Engineer: The target is a DUF86 domain-containing protein.

Target sequence: MDKDSIYIEEIKDFCHKVIDFTKDISFQKFAGDEKLQLAVLKLLENIGEASKRISEETRDKYPNTSWRKAAAMRDRLVHDYMDIDLEIVFDVAVHEIPLLLHSLKITNLYQ

Starting minibinder sequence: MELFRAPLSEKTFFAVEEDENGQRLLKQYERDENGQAHQKYGRASILDDEEVEHYRRLAEEFLQ

Computed backbone of the complex, before any changes:
């Protein structure tokens, strides 16, 4: 298993954890739970960092994955000057992460 | 108005919808025991044109 395959599996694992942590949660409960917020933020950041490390060659094997947006994860989660936007964090976690995970399960460009 | 949808699991799917003002929204739905779909989380992500096209391609891969 090459290095990029390890990073892909790590991203999948992080996605699964985000999904598990946010399953059936409301935004109001998320906004009131600082530990959950920090855990989800860290997982999203880890997804972004791992995505940055994926080579162009490997990225070509996953044509349905938005690598640019995944790699820019940290920048997408903040407003101005390092201000975390909890609404964006929640929306990324519950709407985008399941789709990212799914896109990583679709390989082989011959379909 | 729903533009497209695709399954995420046996009970859940995502949909991209366009509202009256042309705003594109990403939503997740879950089917109850009676098969009726209900929007999850009570929230939607607002999408730009690039995101809509990206998710359209993903949905097409699902439906093939």
């Amino acid at each position: 298993m090459d290095k990029d395959s390890i990073y892909i599996e790590e991203i999948k694992d992080f996605c699964h954890k985000v999904i598990d942590f946010t399953k059936d949660i409301s935004f109001q409960k998320f906004a009131g739970d600082e530990k959950l917020q920090l855990a989800v933020l860290k997982l999203l950041e880890n997804i972004g960092e791992a995505s940055k490390r994926i080579s162009e060659e490997t990225r070509d094997k996953y044509p349905n994955t938005s690598w640019r947006k995944a790699a820019a994860m940290r920048d997408r989660l903040v407003h101005d000057y390092m201000d975390i936007d909890l609404e964006i964090v929640f929306d990324v976690a519950v709407h985008e992460i399941p789709l990212l995970l799914h896109s990583l399960k679709i390989t082989n460009l011959y379909q | 108005m729903e533009l497209f949808r695709a399954p995420l699991s046996e009970k859940t799917f995502f949909a991209v919808e366009e509202d009256e003002n042309g705003q594109r929204l990403l939503k997740q739905y879950e089917r109850d025991e009676n098969g009726q779909a209900h929007q999850k989380y009570g929230r939607a992500s607002i999408l730009d044109d690039e995101e809509v096209e990206h998710y359209r391609r993903l949905a097409e891969e699902f439906l093939q």

Analyst: Every structure here is a computed model, and every binding outcome is a prediction rather than a measurement.

Engineer: Does the binder edit E51N push predicted affinity up or down?

Analyst: Down, by a lot. In the binder's helix, E51 rests against the target's K69 and forms a salt bridge with it. The mutant has no reliable bound arrangement, perhaps because the shorter, neutral asparagine cannot keep that charge pairing.

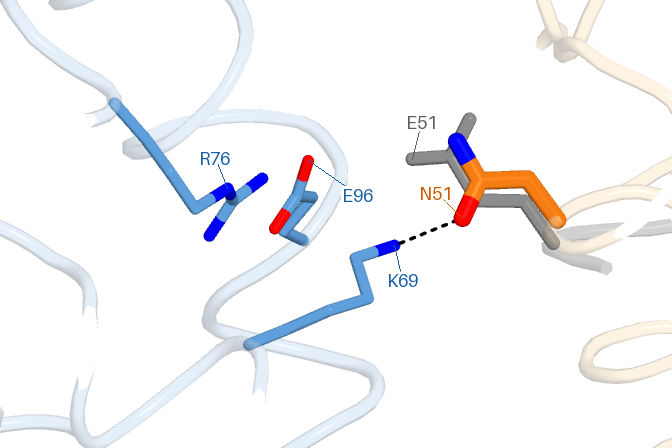
E51N is shown with the old side chain in gray, the new one in orange, and target residues K69, R76 and E96 in blue. Here and below, any dashes link polar atoms that lie close in one sampled model; the text goes by what most predictions agree on, which may be fewer bonds.

Engineer: If F62T were the only edit, would predicted binding stay the same?

Analyst: No, it would rise sharply. Near the helix's end, F62 lies against the target's H102. Threonine keeps that contact and adds a hydrogen bond, so a small polar group seems to suit the histidine. Binder L58 also reaches H102, though binder K40 loses its salt bridge to target D24. This mutant becomes the parent sequence.

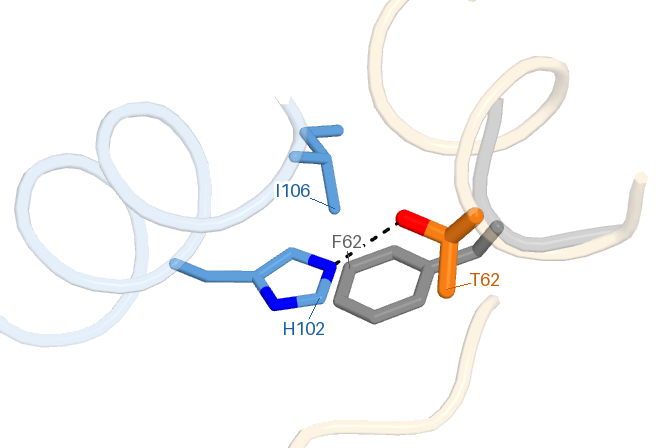
F62T is shown beside target residues H102 and I106.

Engineer: Is the R43L mutant predicted to be the better binder?

Analyst: No, far worse. From a binder loop, R43 touches the target's F27 and F90, forms a salt bridge with D91 and makes a backbone hydrogen bond to H95. Leucine gives no dependable complex. It could suit the aromatic rings, but offers the aspartate no charge.

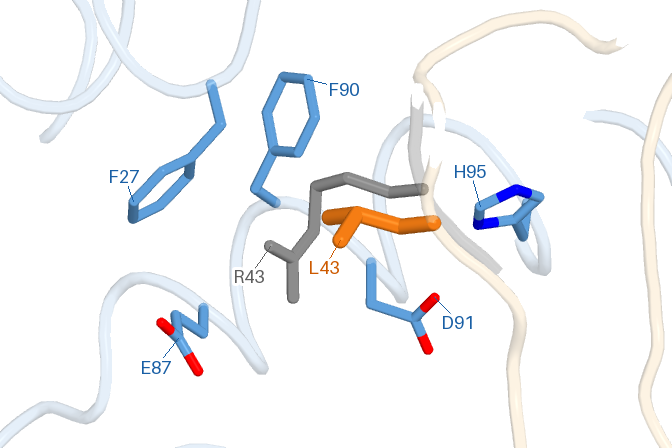
R43L is shown with target residues F27, F90, D91 and H95.

Engineer: Which way does R43I move the expected affinity?

Analyst: Steeply down. Isoleucine also leaves the binder's placement uncertain. Changing the branching does not help, which suggests that a hydrocarbon side chain cannot replace arginine's combination of packing and pairing with target D91.

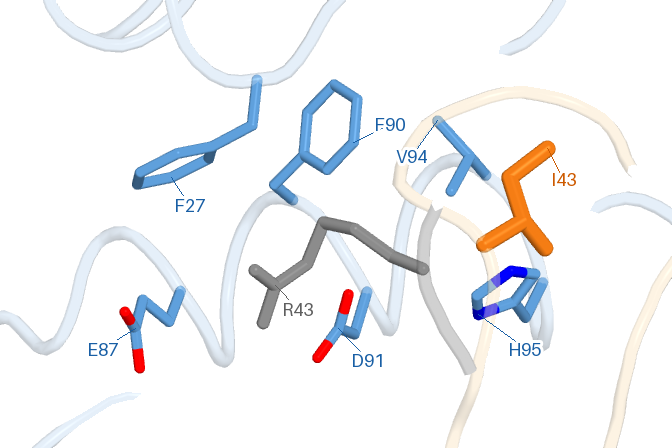
R43I is laid onto the parent's pose, near target residues F27, F90, D91 and H95.

Engineer: With Y55L as the only difference from the parent sequence, would modelled binding hold steady?

Analyst: No, it would fall a long way. Either residue at this helix position touches target L99, so that contact does not explain it. Elsewhere, binder L26, R43 and H54 lose contact with target H95, F27 and N64 respectively, while binder L8 gains target P98 and binder L58 gains target N64. The larger tyrosine may help set how the binder sits.

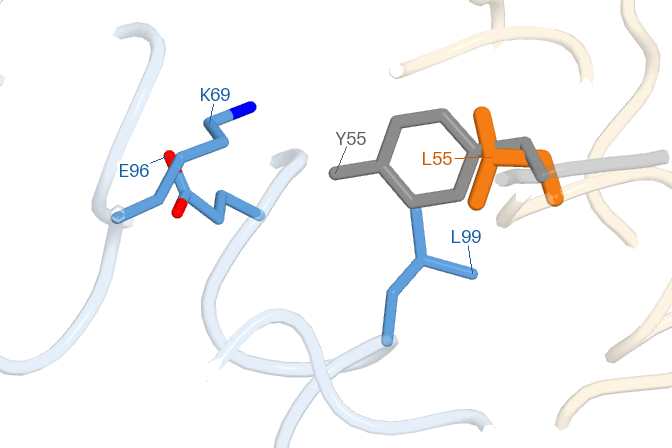
Y55L is shown with target residues K69, E96 and L99.

Engineer: Is L58I predicted to improve on the parent sequence?

Analyst: No, it fares much worse. L58 extends from the helix to nestle among the target's L99, H102, S103 and I106. With isoleucine, no convincing binding mode emerges. The two are equal in size, so shape probably matters: isoleucine branches nearer the backbone and is less comfortable in a helix.

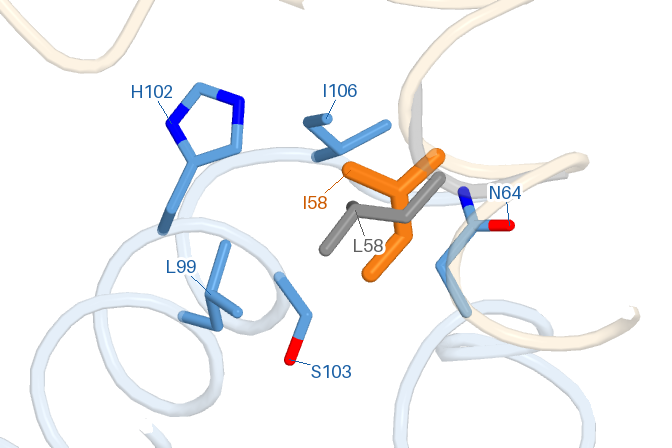
L58I is shown among target residues L99, H102, S103 and I106.

Engineer: What is your view on G42A: predicted affinity up or down?

Analyst: Down. Neither residue at this loop position keeps in steady touch with the target, but the neighboring binder residue Y41 loses its contact with target F90. Glycine may permit a backbone shape that positions the tyrosine.

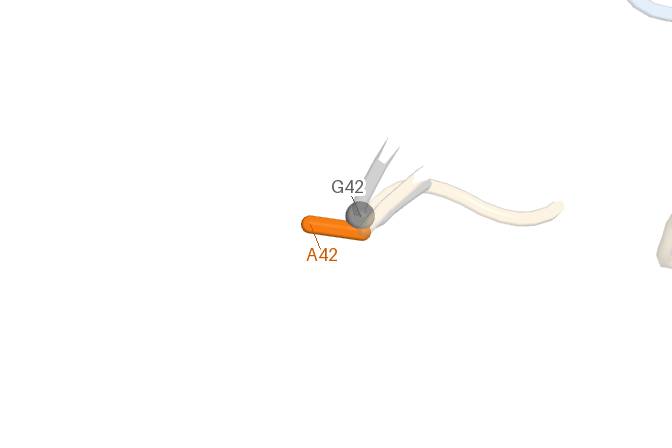
G42A is shown, with no target residue near enough to draw.

Engineer: Would E61N alone leave computed binding where it is?

Analyst: Yes, about the same. E61, in the helix, leans on target N64. Asparagine keeps that contact and adds a hydrogen bond, and binder L58 also meets N64. The extra contacts bring no clear benefit, so the parent sequence stays.

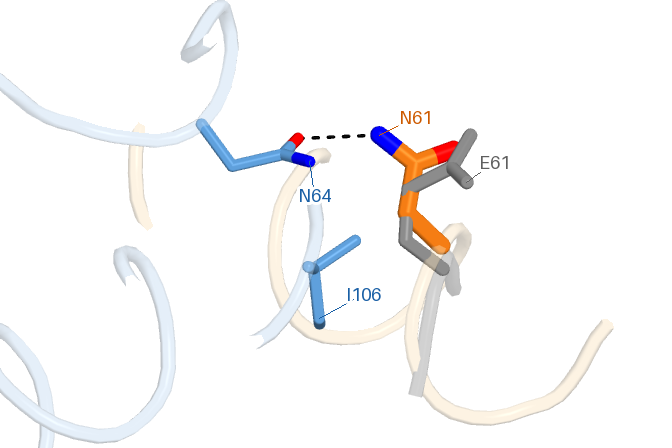
E61N is shown beside target residues N64 and I106.

Engineer: Does R43Y come out as the better binder in the predictions?

Analyst: No, far worse. Tyrosine touches target F90, D91 and H95 and keeps the backbone hydrogen bond, but loses the F27 contact and the D91 salt bridge. Binder Q28 and S45 gain hydrogen bonds, while binder E51 stops packing against target K69. Leucine, isoleucine and tyrosine all lack arginine's positive charge, a likely common cause.

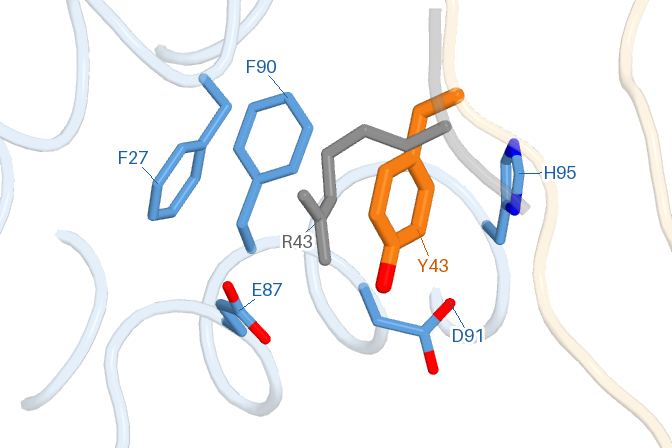
R43Y is shown with target residues F27, F90, D91 and H95.

Engineer: Does Y41Q raise or lower the modelled affinity?

Analyst: It lowers it greatly. The loop residue Y41 lies against the target's F90 and V94, and with glutamine the binder cannot be placed with confidence. A flexible polar chain is probably a poor cover for that hydrophobic patch.

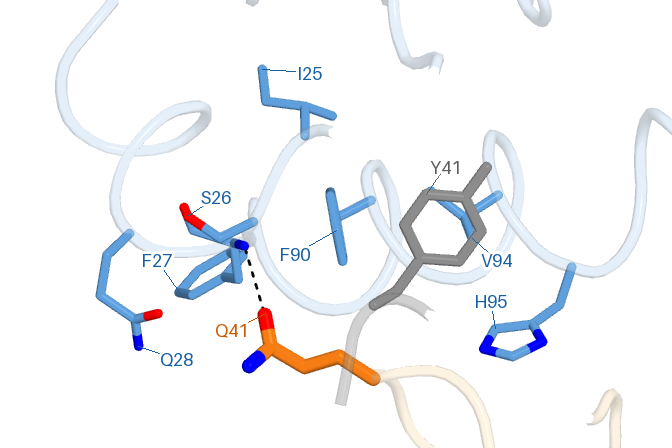
Y41Q is shown near target residues I25, F27, F90 and V94.

Engineer: If the edit were Y41W instead, would expected binding match the parent sequence?

Analyst: No, it would drop heavily, again without a trustworthy complex. An aromatic ring alone appears insufficient against target F90 and V94. Taken with glutamine, this suggests the site needs tyrosine's particular size and shape, and possibly its hydroxyl.

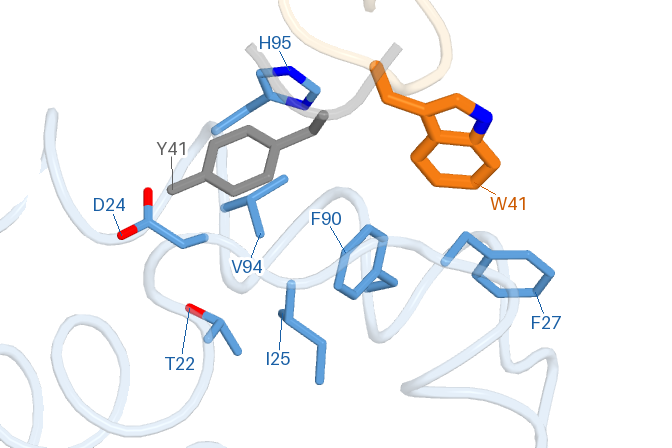
Y41W is shown near target residues T22, D24, I25, F90 and V94.

Engineer: Is the L26N mutant predicted to bind more tightly?

Analyst: No, much more weakly. L26, on the binder's third strand, sits against target H95 and L99, whereas asparagine only grazes them. Binder E51 gains a salt bridge to target R76 but approaches the like-charged E96, and binder R43, E61 and T62 each lose packing. Removing the hydrophobic side chain seems to unsettle the wider interface.

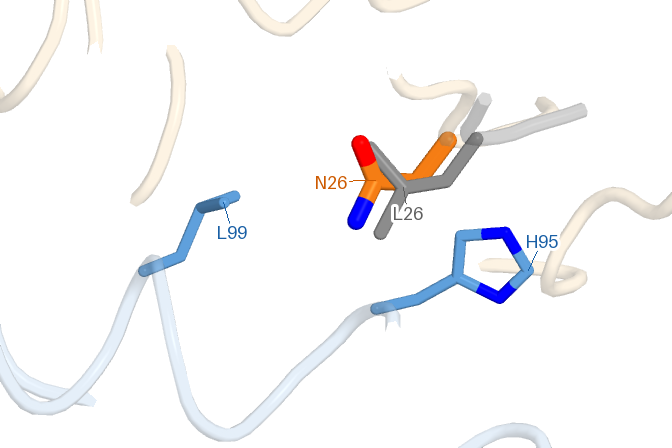
L26N is shown beside target residues H95 and L99.

Engineer: Would you expect L26R to send affinity up or down?

Analyst: Far down, in the prediction. Where leucine meets target H95 and L99, arginine yields no settled arrangement. As with asparagine, the likely trouble is a polar group at a spot that favors nonpolar packing.

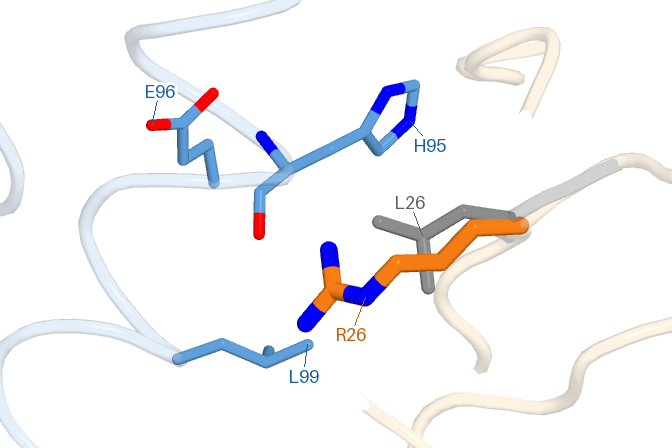
L26R is laid onto the parent's pose, near target residues H95, E96 and L99.

Engineer: If only E61A separated a mutant from the parent sequence, would predicted binding be unchanged?

Analyst: No, it would increase. Glutamate rests on target N64, while alanine just brushes N64 and I106, and binder H54 loses its N64 contact too. The contacts do not explain the gain. Since neutral asparagine brings no benefit, alanine's small size or preference for helices is a likelier reason than charge removal. E61A joins F62T in the parent sequence.

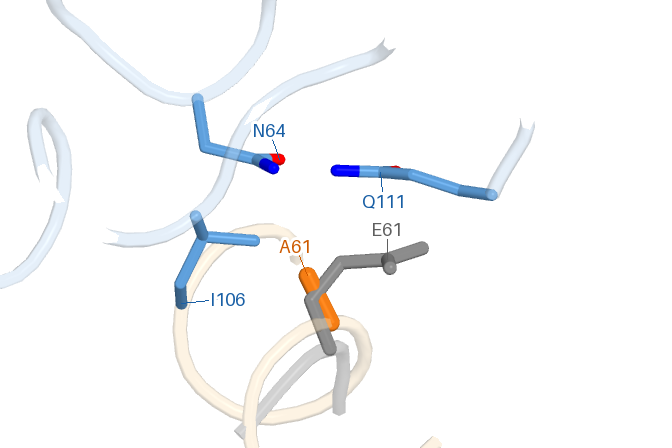
E61A is shown with target residues N64, I106 and Q111.

Engineer: Is R57A expected to make a better binder?

Analyst: No, a comparable one. At this helix position, arginine and alanine alike hardly reach target N64, so there seems little to lose or gain. The edit is not kept.

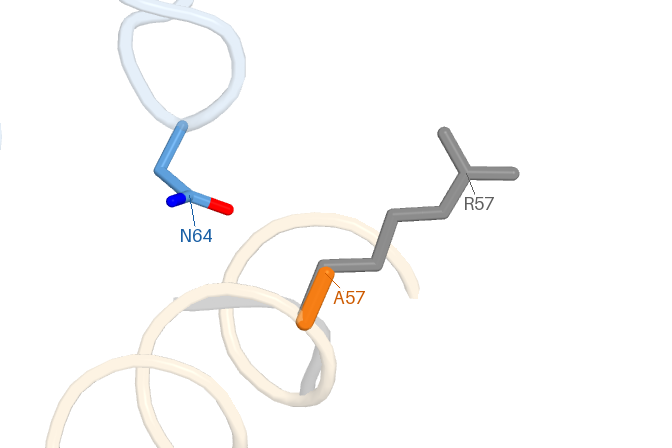
R57A is shown beside target residue N64.

Engineer: In which direction does A6I shift the computed affinity?

Analyst: Up. A6, on the first strand, makes no lasting contact, but isoleucine reaches target L99. Binder F14 also gains contacts with target H95 and P98, and binder K40 regains its salt bridge to target D24. The larger side chain plausibly fills out the hydrophobic cluster around L99. A6I is carried into the parent sequence.

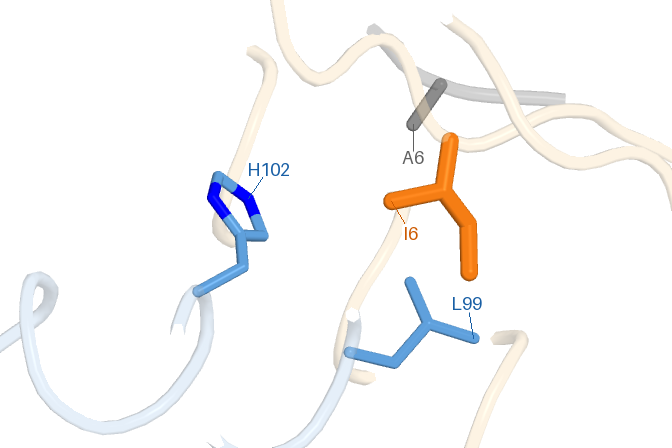
A6I is shown with target residues L99 and H102.

Engineer: Would modelled binding stay level with A44S as the sole edit?

Analyst: Yes, roughly. Both residues at this loop position only skim target D91 and H95, and the added hydroxyl finds no steady partner there. The parent sequence keeps alanine.

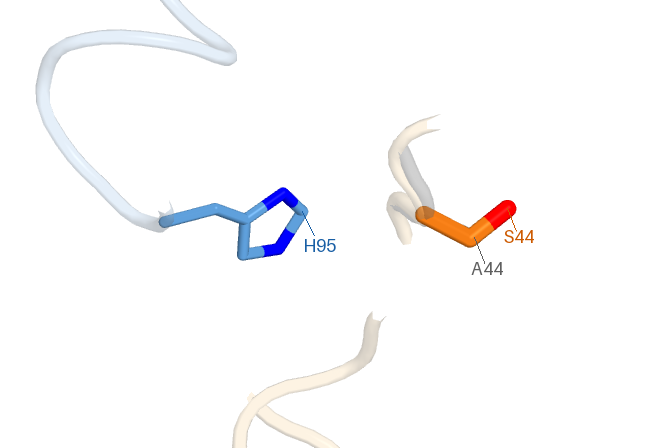
A44S is shown beside target residue H95.

Engineer: Is the S45F mutant the stronger binder by prediction?

Analyst: No, it is weaker. The loop residue S45 forms a hydrogen bond with target H95. Phenylalanine trades that for packing against D91 and H95, and a bulky nonpolar ring is probably a poor match for those polar side chains.

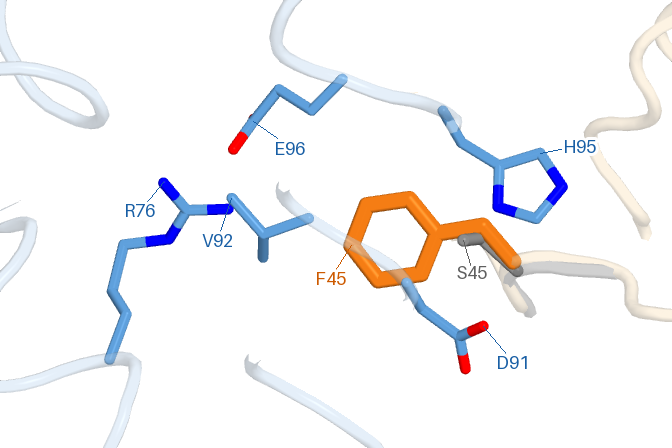
S45F is shown near target residues R76, D91, H95 and E96.

Engineer: Which design ranks best overall?

Analyst: The one carrying A6I, E61A and F62T, which is predicted to bind far better than the start, with a confidently modelled interface.

Final sequence: MELFRIPLSEKTFFAVEEDENGQRLLKQYERDENGQAHQKYGRASILDDEEVEHYRRLAEATLQ

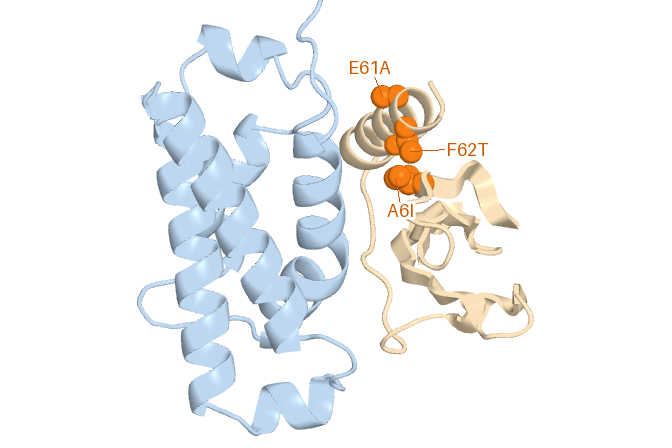
The whole final complex is shown with the target in pale blue, the binder in pale orange, and side chains that differ from the start as orange spheres.

Engineer: What does this target want from a binder?

Analyst: The predictions favor hydrophobic cover around target L99, supplied by binder I6, F14, L26, Y55 and L58. Shape appears to count, with tyrosine preferred over leucine at 55 and leucine over isoleucine at 58. At the patch around target F90, they favor binder Y41 and R43 with glycine between them. In the final model, that tyrosine also forms hydrogen bonds to the backbone of target T22 and D24.

They also favor matched polar partners: binder R43 and E51 for salt bridges to target D91 and K69, and the small hydroxyl-bearing S45 and T62 for hydrogen bonds to target H95 and H102. Alanine does best at binder position 61, while 44 and 57 tolerate the edits tried. On the binder, the predictions argue against removing the charge at 43 or 51, putting polar residues at 26, replacing Y41 or G42, and placing a bulky phenylalanine at 45 or 62.